# Fitting a helical minibinder to dihydrolipoamide acyltransferase

We began with a 77-residue minibinder whose third and fourth helices lay against the strands and loops of our target, a dihydrolipoamide acyltransferase from Actinomycetota, or possibly one domain of it. Every structure here was modelled, so every effect on binding is a prediction too.

Target sequence: MGTSDPPIDVRIPHSGLVEEAVVLEWLVDDGQVVEAGVRLVVIELEKINLEIESPASGRIVILVPASDTEVVVGTTIAQIYA

Starting binder: SEEERLLRRAIEILRRINGDDAREFLEAYRNPERHGEMFNIYHRARKAGKLSEEEAEIFLALFRLVRRRRREARRRQ

This is the structural model for those sequences.
């Protein structure tokens, strides 16, 4: 009966030649129900901080916690389950 | 150096909040394998609402310099 839609990935965006980013701060809690467009996370890409907004409504599962660890650009850092 | 100046400011901020955290932050700074603990101390204070935006920027600037220094050391190998 039910269809199992895949979750929507939240990924670190590509920006020019930047290869690595840092997840600085999650603005929502793991497992929180979020609406599309809500600001989820602050990341650092080289010299600038960027906020990533939720691409969808649903429950967020955070995969990469905030830390000083460098993370490869394009990495899925959270998933939204509708 | 700028890194040392930022470290001193970060330690001063932490001493006003929690002296044990200040001591642990400095100890972690001195041990490169423990640099993630520096971030964790900062992050707990940030989440608890104990750091102003200006104060948070001091820690983030310090972490950028420490990461840059680590990257440069890695490239020499």
């Amino acid at each position: 009966m039910g269809t199992s839609d895949p979750p929507i990935d939240v990924r670190i965006p590509h920006s020019g030649l930047v290869e690595e980013a840092v997840v600085l701060e999650w603005l929502v809690d793991d497992g929180q129900v979020v609406e599309a467009g809500v600001r989820l996370v602050v990341i650092e890409l080289e010299k600038i901080n960027l906020e990533i907004e939720s691409p969808a409504s649903g429950r967020i599962v955070i995969l990469v916690p905030a830390s000083d660890t460098e993370v490869v650009v394009g990495t899925t850092i959270a998933q939204i389950y509708a | 150096s700028e890194e040392e100046r930022l470290l001193r400011r970060a330690i001063e901020i932490l001493r006003r909040i929690n002296g044990d955290d200040a001591r642990e932050f400095l100890e972690a700074y001195r041990n490169p394998e423990r640099h993630g603990e520096m971030f964790n101390i900062y992050h707990r204070a940030r989440k608890a609402g104990k750091l102003s935006e200006e104060e948070a920027e001091i820690f983030l600037a310090l972490f950028r310099l420490v990461r840059r220094r680590r990257r440069e050391a890695r490239r020499r190998q």

From helix 3, F39 rested against the target's L24, A66, S67 and D68, while H43 met A66 and R46 formed a salt bridge with E25. From helix 4, L60 touched the target's L24, and a run of arginines found acidic partners: R64 and R67 paired with E44, R70 with D68, and R71 with E70.

Each set of swaps was made in the binder, starting from the best design so far, and was judged against it.

## Design 1

The first swaps were G to S at position 36, F to L at 39, and F to L at 63. G36 had grazed the target's D68, F39 had covered L24 and the loop around S67, and F63 had no steady partner.

As a result, much predicted affinity was lost. The binder could not be placed reliably, so no contacts explained why.

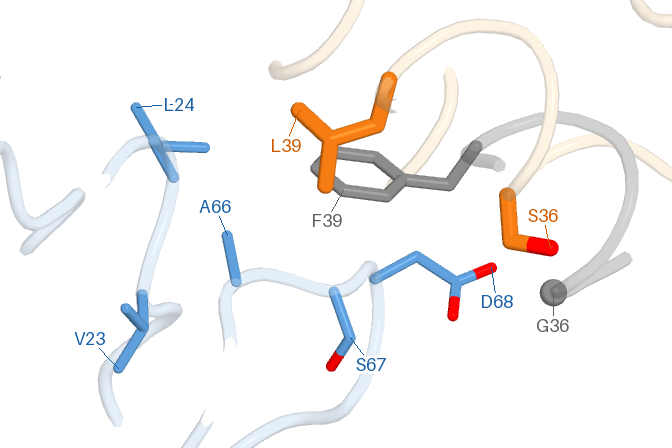
F to L at 39 and G to S at 36, with old side chains gray, new ones orange, and target residues, including L24 and D68, blue. Each close-up shows one of several predicted models, with close polar atoms joined by dashes; a bond that most other predictions lack is treated as absent in the text.

## Design 2

Next came F to L at position 39, R to K at 46, and L to R at 60. F39 and L60 had shared the target's L24, and R46 had paired with E25.

Predicted binding deteriorated sharply, and the docking became uncertain. Lysine keeps arginine's charge but offers fewer hydrogen bonds, which may have mattered at the target's E25.

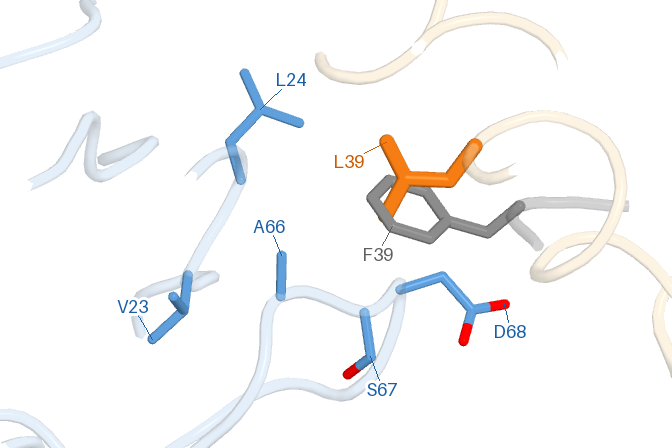
F to L at 39, beside the target's L24, A66, S67 and D68.

## Design 3

Here we had F to L at position 63, L to F at 65, and R to K at 67. Only R67 had held the target steadily, at V22 and E44.

The predicted outcome for engagement was a large loss, with no dependable arrangement to inspect. Perhaps the shorter lysine could not serve both partners.

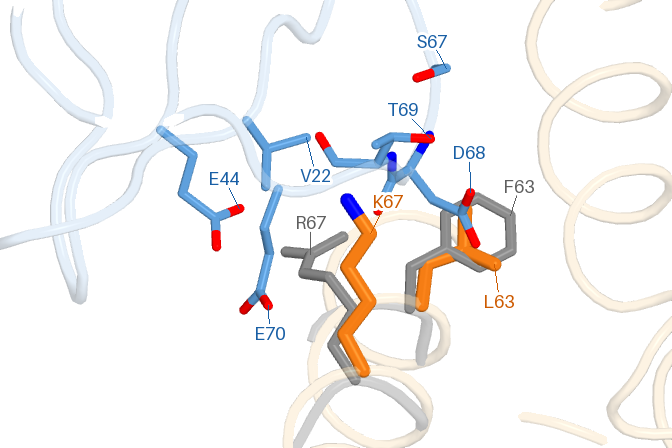
R to K at 67 and F to L at 63, overlaid on the earlier pose near the target's V22 and E44.

## Design 4

This design carried K to Q at position 47, L to F at 60, and R to L at 70. The binder's K47 had brushed the target's W26 and D29, L60 had met L24, and R70 had paired with D68.

Modelled affinity fell a long way, and the binder's position was unresolved. Removing positive charges opposite an acidic surface was one plausible cause.

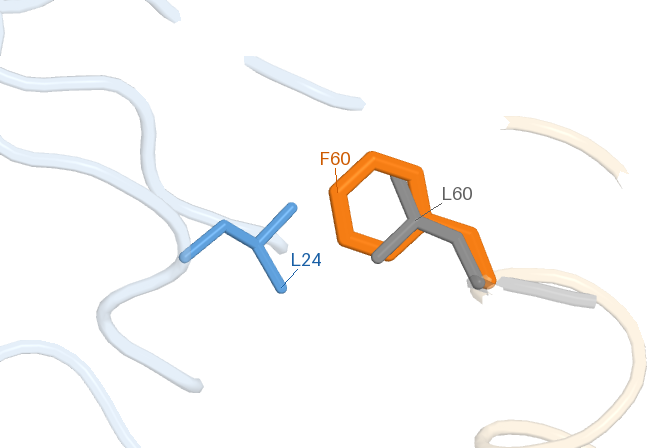
L to F at 60, overlaid on the earlier pose beside the target's L24.

## Design 5

Then came G to N at position 36, L to M at 60, and R to Y at 70. G36 had skimmed the target's D68, R70 had formed a salt bridge with it, and L60 had leaned on L24.

Binding was predicted to weaken greatly, and no trustworthy complex emerged. Losing R70 was again a suspect, though never tested alone.

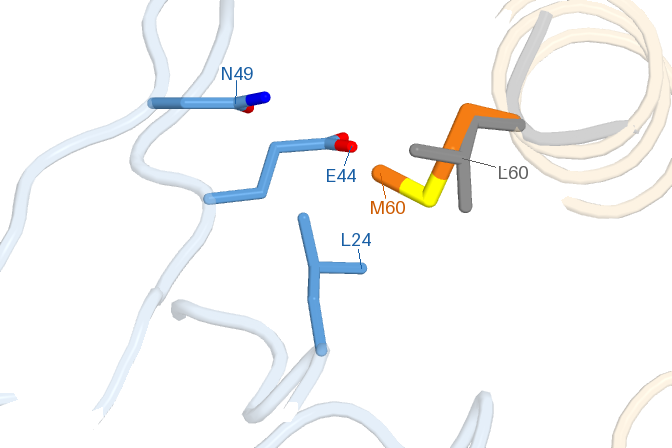
L to M at 60, overlaid on the earlier pose near the target's L24, E44 and N49.

## Design 6

Still on the starting sequence, the swaps were F to L at position 39, A to L at 45, and L to R at 60. F39 had spanned the target's L24 and the loop around S67, L60 had touched L24, and A45 had no regular contact.

The predicted outcome was a large improvement, and all three swaps were carried forward.

The binder shifted. R60 lay against the target's L24 and V42 and formed a salt bridge with E25, despite the target's positive R39 nearby. Arginine probably suited this spot because its stem can cover hydrophobic residues while its tip reaches an acid. L39 kept the target's S67 and D68, and position 45 still had no steady partner. Elsewhere, Y42 gained a hydrogen bond to the target's E25 and H43 one to the backbone of L24, while R64 lost its salt bridge.

Design 2 had shared the swaps at 39 and 60, so keeping R46, adding leucine at 45, or both apparently made the difference.

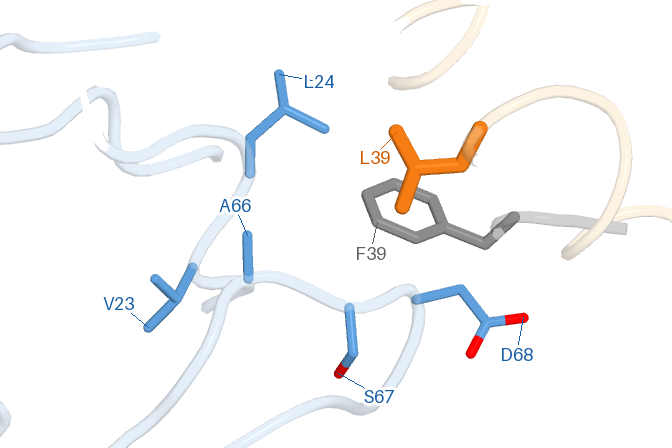
F to L at 39, with the target's L24, A66, S67 and D68.

## Design 7

On that new background came G to S at position 36 and R to K at both 46 and 67. G36 had grazed the target's D68, R46 had held E25, and R67 had engaged V22, E44 and the backbone of D68.

These swaps cost much of the predicted affinity and left the placement doubtful. Charge was unchanged, suggesting that arginine's reach or shape mattered.

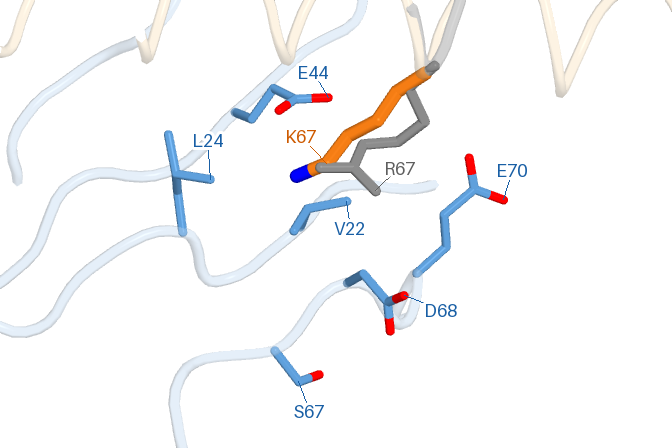
R to K at 67, overlaid on the earlier pose near the target's V22, E44 and D68.

## Design 8

Now we had G to E at position 36, L to W at 39, and Y to E at 42. G36 had lightly touched the target's D68, L39 had met S67 and D68, and Y42 had hydrogen-bonded to E25.

Computed binding deteriorated severely, without a credible docked structure. The glutamates may have repelled the target's acids, or tryptophan may have been too bulky.

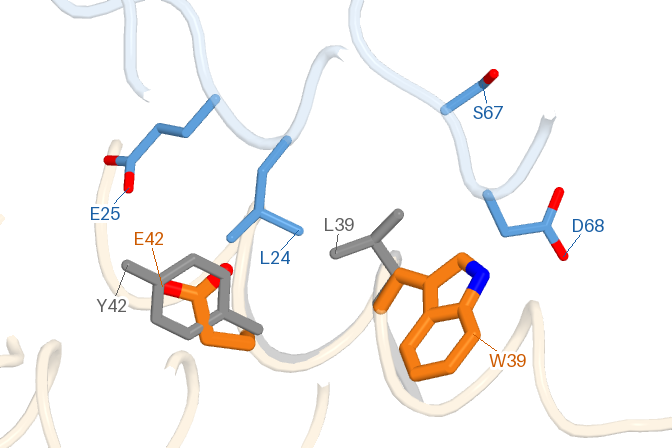
L to W at 39 and Y to E at 42, overlaid on the earlier pose near the target's E25 and D68.

## Design 9

The next swaps were G to Q at position 36, R to N at 46, and R to K at 64. G36 had brushed the target's D68 and R46 had paired with E25. R64 had stretched along the target's E44, E46, K47 and I48, bonding to the backbone of K47.

For predicted engagement, the result was a heavy loss. New contacts could not be trusted, but neutral asparagine could not have kept the salt bridge.

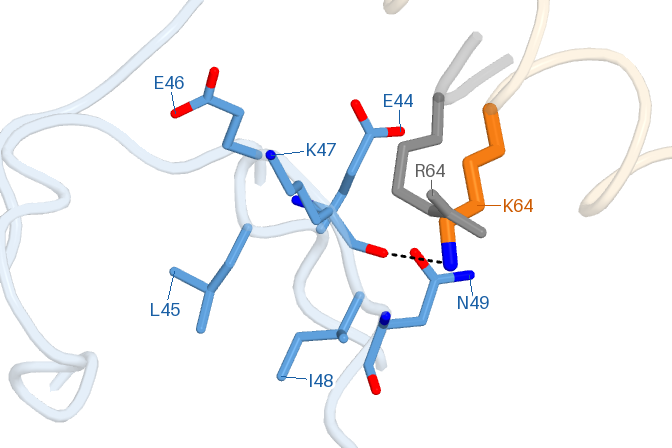
R to K at 64, beside target residues E44 through N49.

## Design 10

This design combined R to K at position 64, R to F at 71, and R to M at 75. R64 had lined the target's K47 loop, R71 had touched E46 and paired with E70, and R75 had no lasting contact.

Expected affinity dropped steeply, and the binder found no clear seat. The reduced positive charge on helix 4 may have contributed.

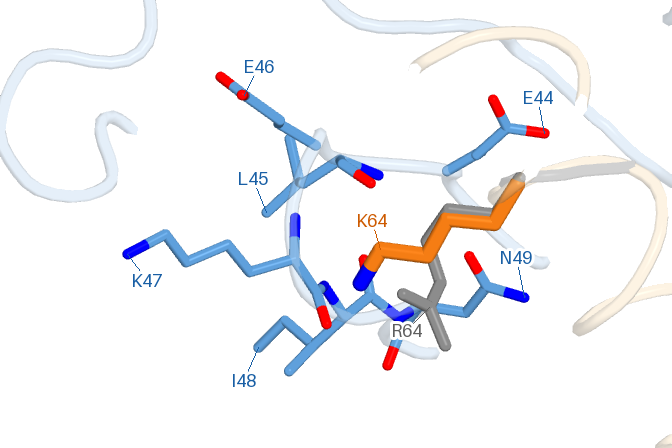
R to K at 64, overlaid on the earlier pose along target residues E44 through N49.

## Design 11

Here the swaps were R to W at position 46, R to N at 71, and R to K at 75. R46 and R71 had paired with the target's E25 and E70 respectively, while R75 had no steady partner.

Modelled binding worsened greatly. The geometry was uncertain, but giving up salt bridges on both helices seemed a likely reason.

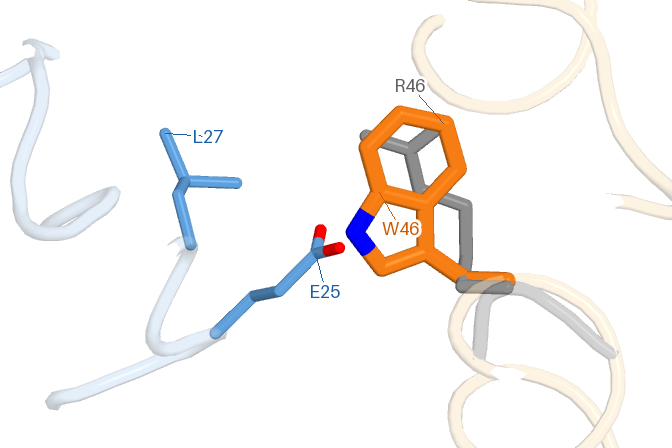
R to W at 46, overlaid on the earlier pose near the target's E25 and L27.

## Design 12

Next were R to N at position 64, R to H at 71, and R to Q at 75. R64 had followed the target's K47 loop, R71 had reached E46 and E70, and R75 had made no consistent contact.

The computed outcome was a large loss, with no reliable fit. Shorter, largely neutral side chains may have left this acidic region poorly matched.

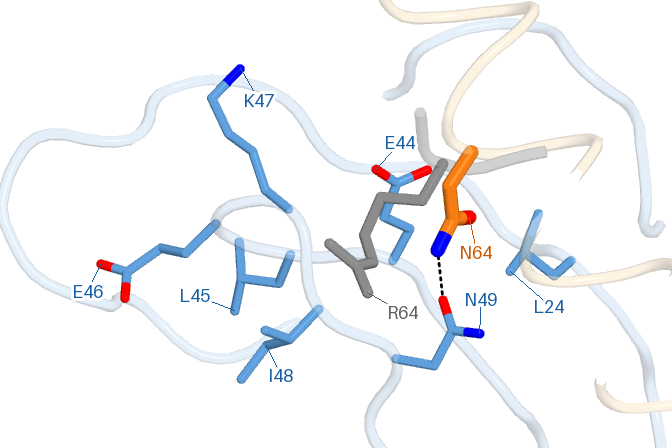
R to N at 64, with the target's L24 and E44 through N49.

## Design 13

Then we had L to A at position 39, R to K at 46, and F to Y at 63. L39 had rested on the target's S67 and D68, R46 had held E25, and F63 had skimmed L24 and E44.

Predicted affinity was much reduced, and the docking was unclear. Alanine may have left a gap, though every design replacing R46 had fared badly.

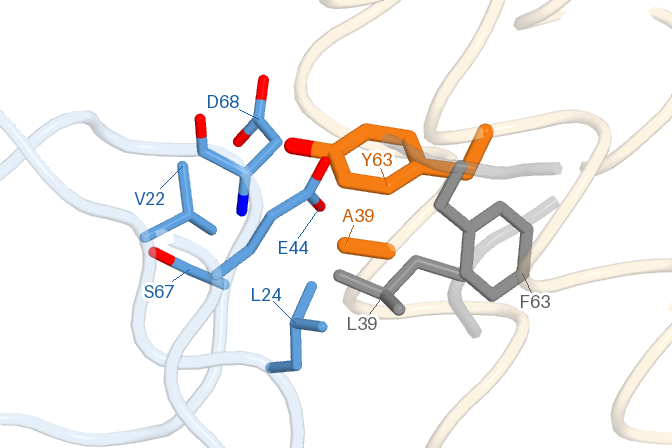
F to Y at 63 and L to A at 39, near the target's L24, E44, S67 and D68.

## Design 14

This design carried H to R at position 35, G to S at 36, and R to Q at 64. H35 had no steady partner, G36 had grazed the target's D68, and R64 had lined the target's K47 loop.

Predicted binding improved greatly, and this became the best design so far, with all three swaps kept.

R35 formed salt bridges with the target's E44 and D68, and S36 settled against D68 with a backbone hydrogen bond. Q64 hydrogen-bonded to the target's N49 and the backbone of its L45 and I48, a role that plausibly suited an amide able to both donate and accept. L39 traded the target's S67 for L24. R67 moved its backbone bond from the target's D68 to L45 and picked up E70, which R71 released. No single swap could take the credit, and S36 had also appeared in designs 1 and 7.

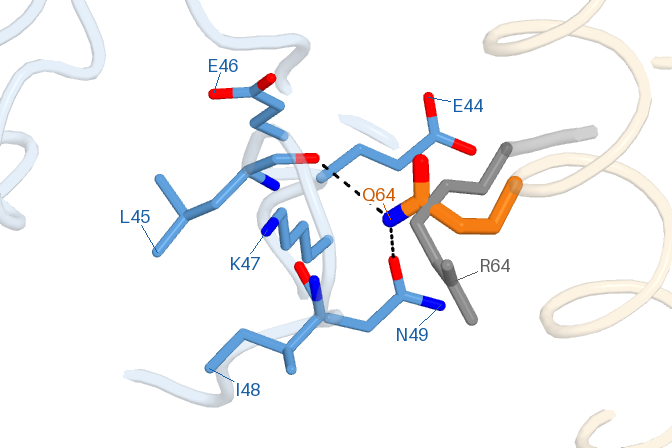
R to Q at 64, beside the target's L45, I48 and N49.

## Design 15

From there came R to L at position 35, L to G at 39, and R to K at 68. R35 had linked the target's E44 and D68, L39 had touched L24 and D68, and R68 had bonded to the target's K47 backbone.

The outcome for modelled engagement was a major loss, leaving no convincing complex. Leucine cannot form salt bridges, and glycine probably sacrificed both packing and helix stability.

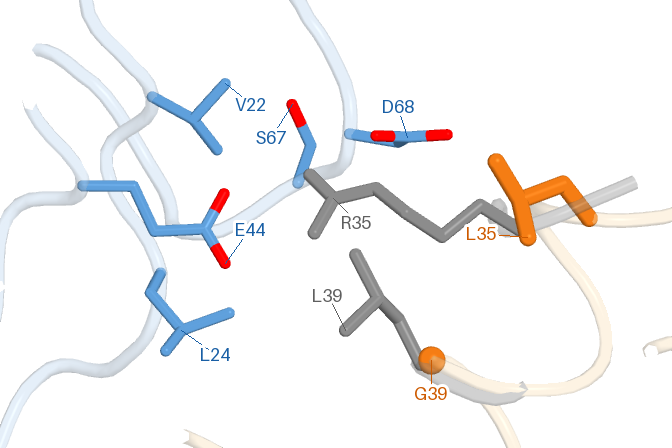
R to L at 35 and L to G at 39, overlaid on the earlier pose near the target's L24, E44 and D68.

## Design 16

These swaps were R to N at position 35, S to G at 36, and Q to R at 64. R35 had paired with the target's E44 and D68, S36 had held D68, and Q64 had bonded to the target's L45, I48 and N49.

As a result, a great deal of predicted affinity was lost. N35 found no steady partner, G36 only brushed the target's D68, and R64 resumed its earlier contacts. R71 regained the target's E70, but R67 lost both E70 and its bond to L45, and R70 lost its salt bridge with D68. This near reversal of design 14 supported the value of those three positions as a group.

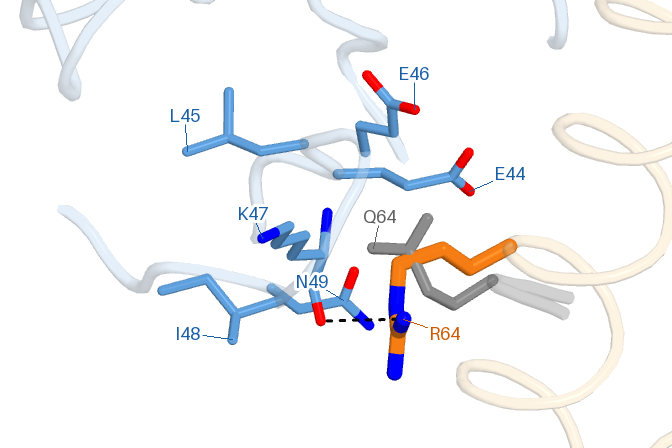
Q to R at 64, beside target residues E44 through N49.

## What the target asked of a binder

Design 14 was the best overall, predicted to bind far better than the start. It carried R35, S36, L39, L45, R60 and Q64.

Final binder: SEEERLLRRAIEILRRINGDDAREFLEAYRNPERRSEMLNIYHRLRKAGKLSEEEAEIFRALFQLVRRRRREARRRQ

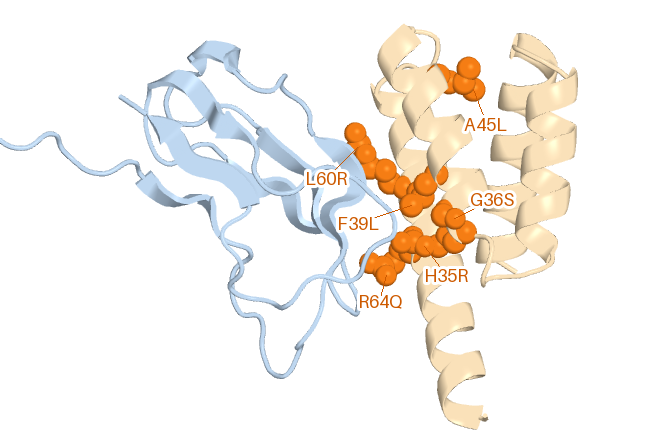
The final complex, with the target pale blue, the binder pale orange, and side chains that differ from the start as orange spheres.

The predictions favored arginines facing the target's acids: binder position 35 at E44 and D68, 46 and 60 at E25, 67 at E44 and E70, and 70 at D68 and E70. Leucine at 39 and the arginines at 60 and 67 covered the target's hydrophobic L24, V42 and V22.

They also favored hydrogen bonding around those charges, with serine at 36, tyrosine at 42, histidine at 43, glutamine at 64 and arginine at 68. The last three reached the target's backbone.

Because swaps always came in groups, the cautions remained inferences. The predictions argued against treating lysine as a substitute for arginine, stripping positive charge from helix 4, placing acids opposite the target's E25 and D68, and making position 39 either tiny or very bulky.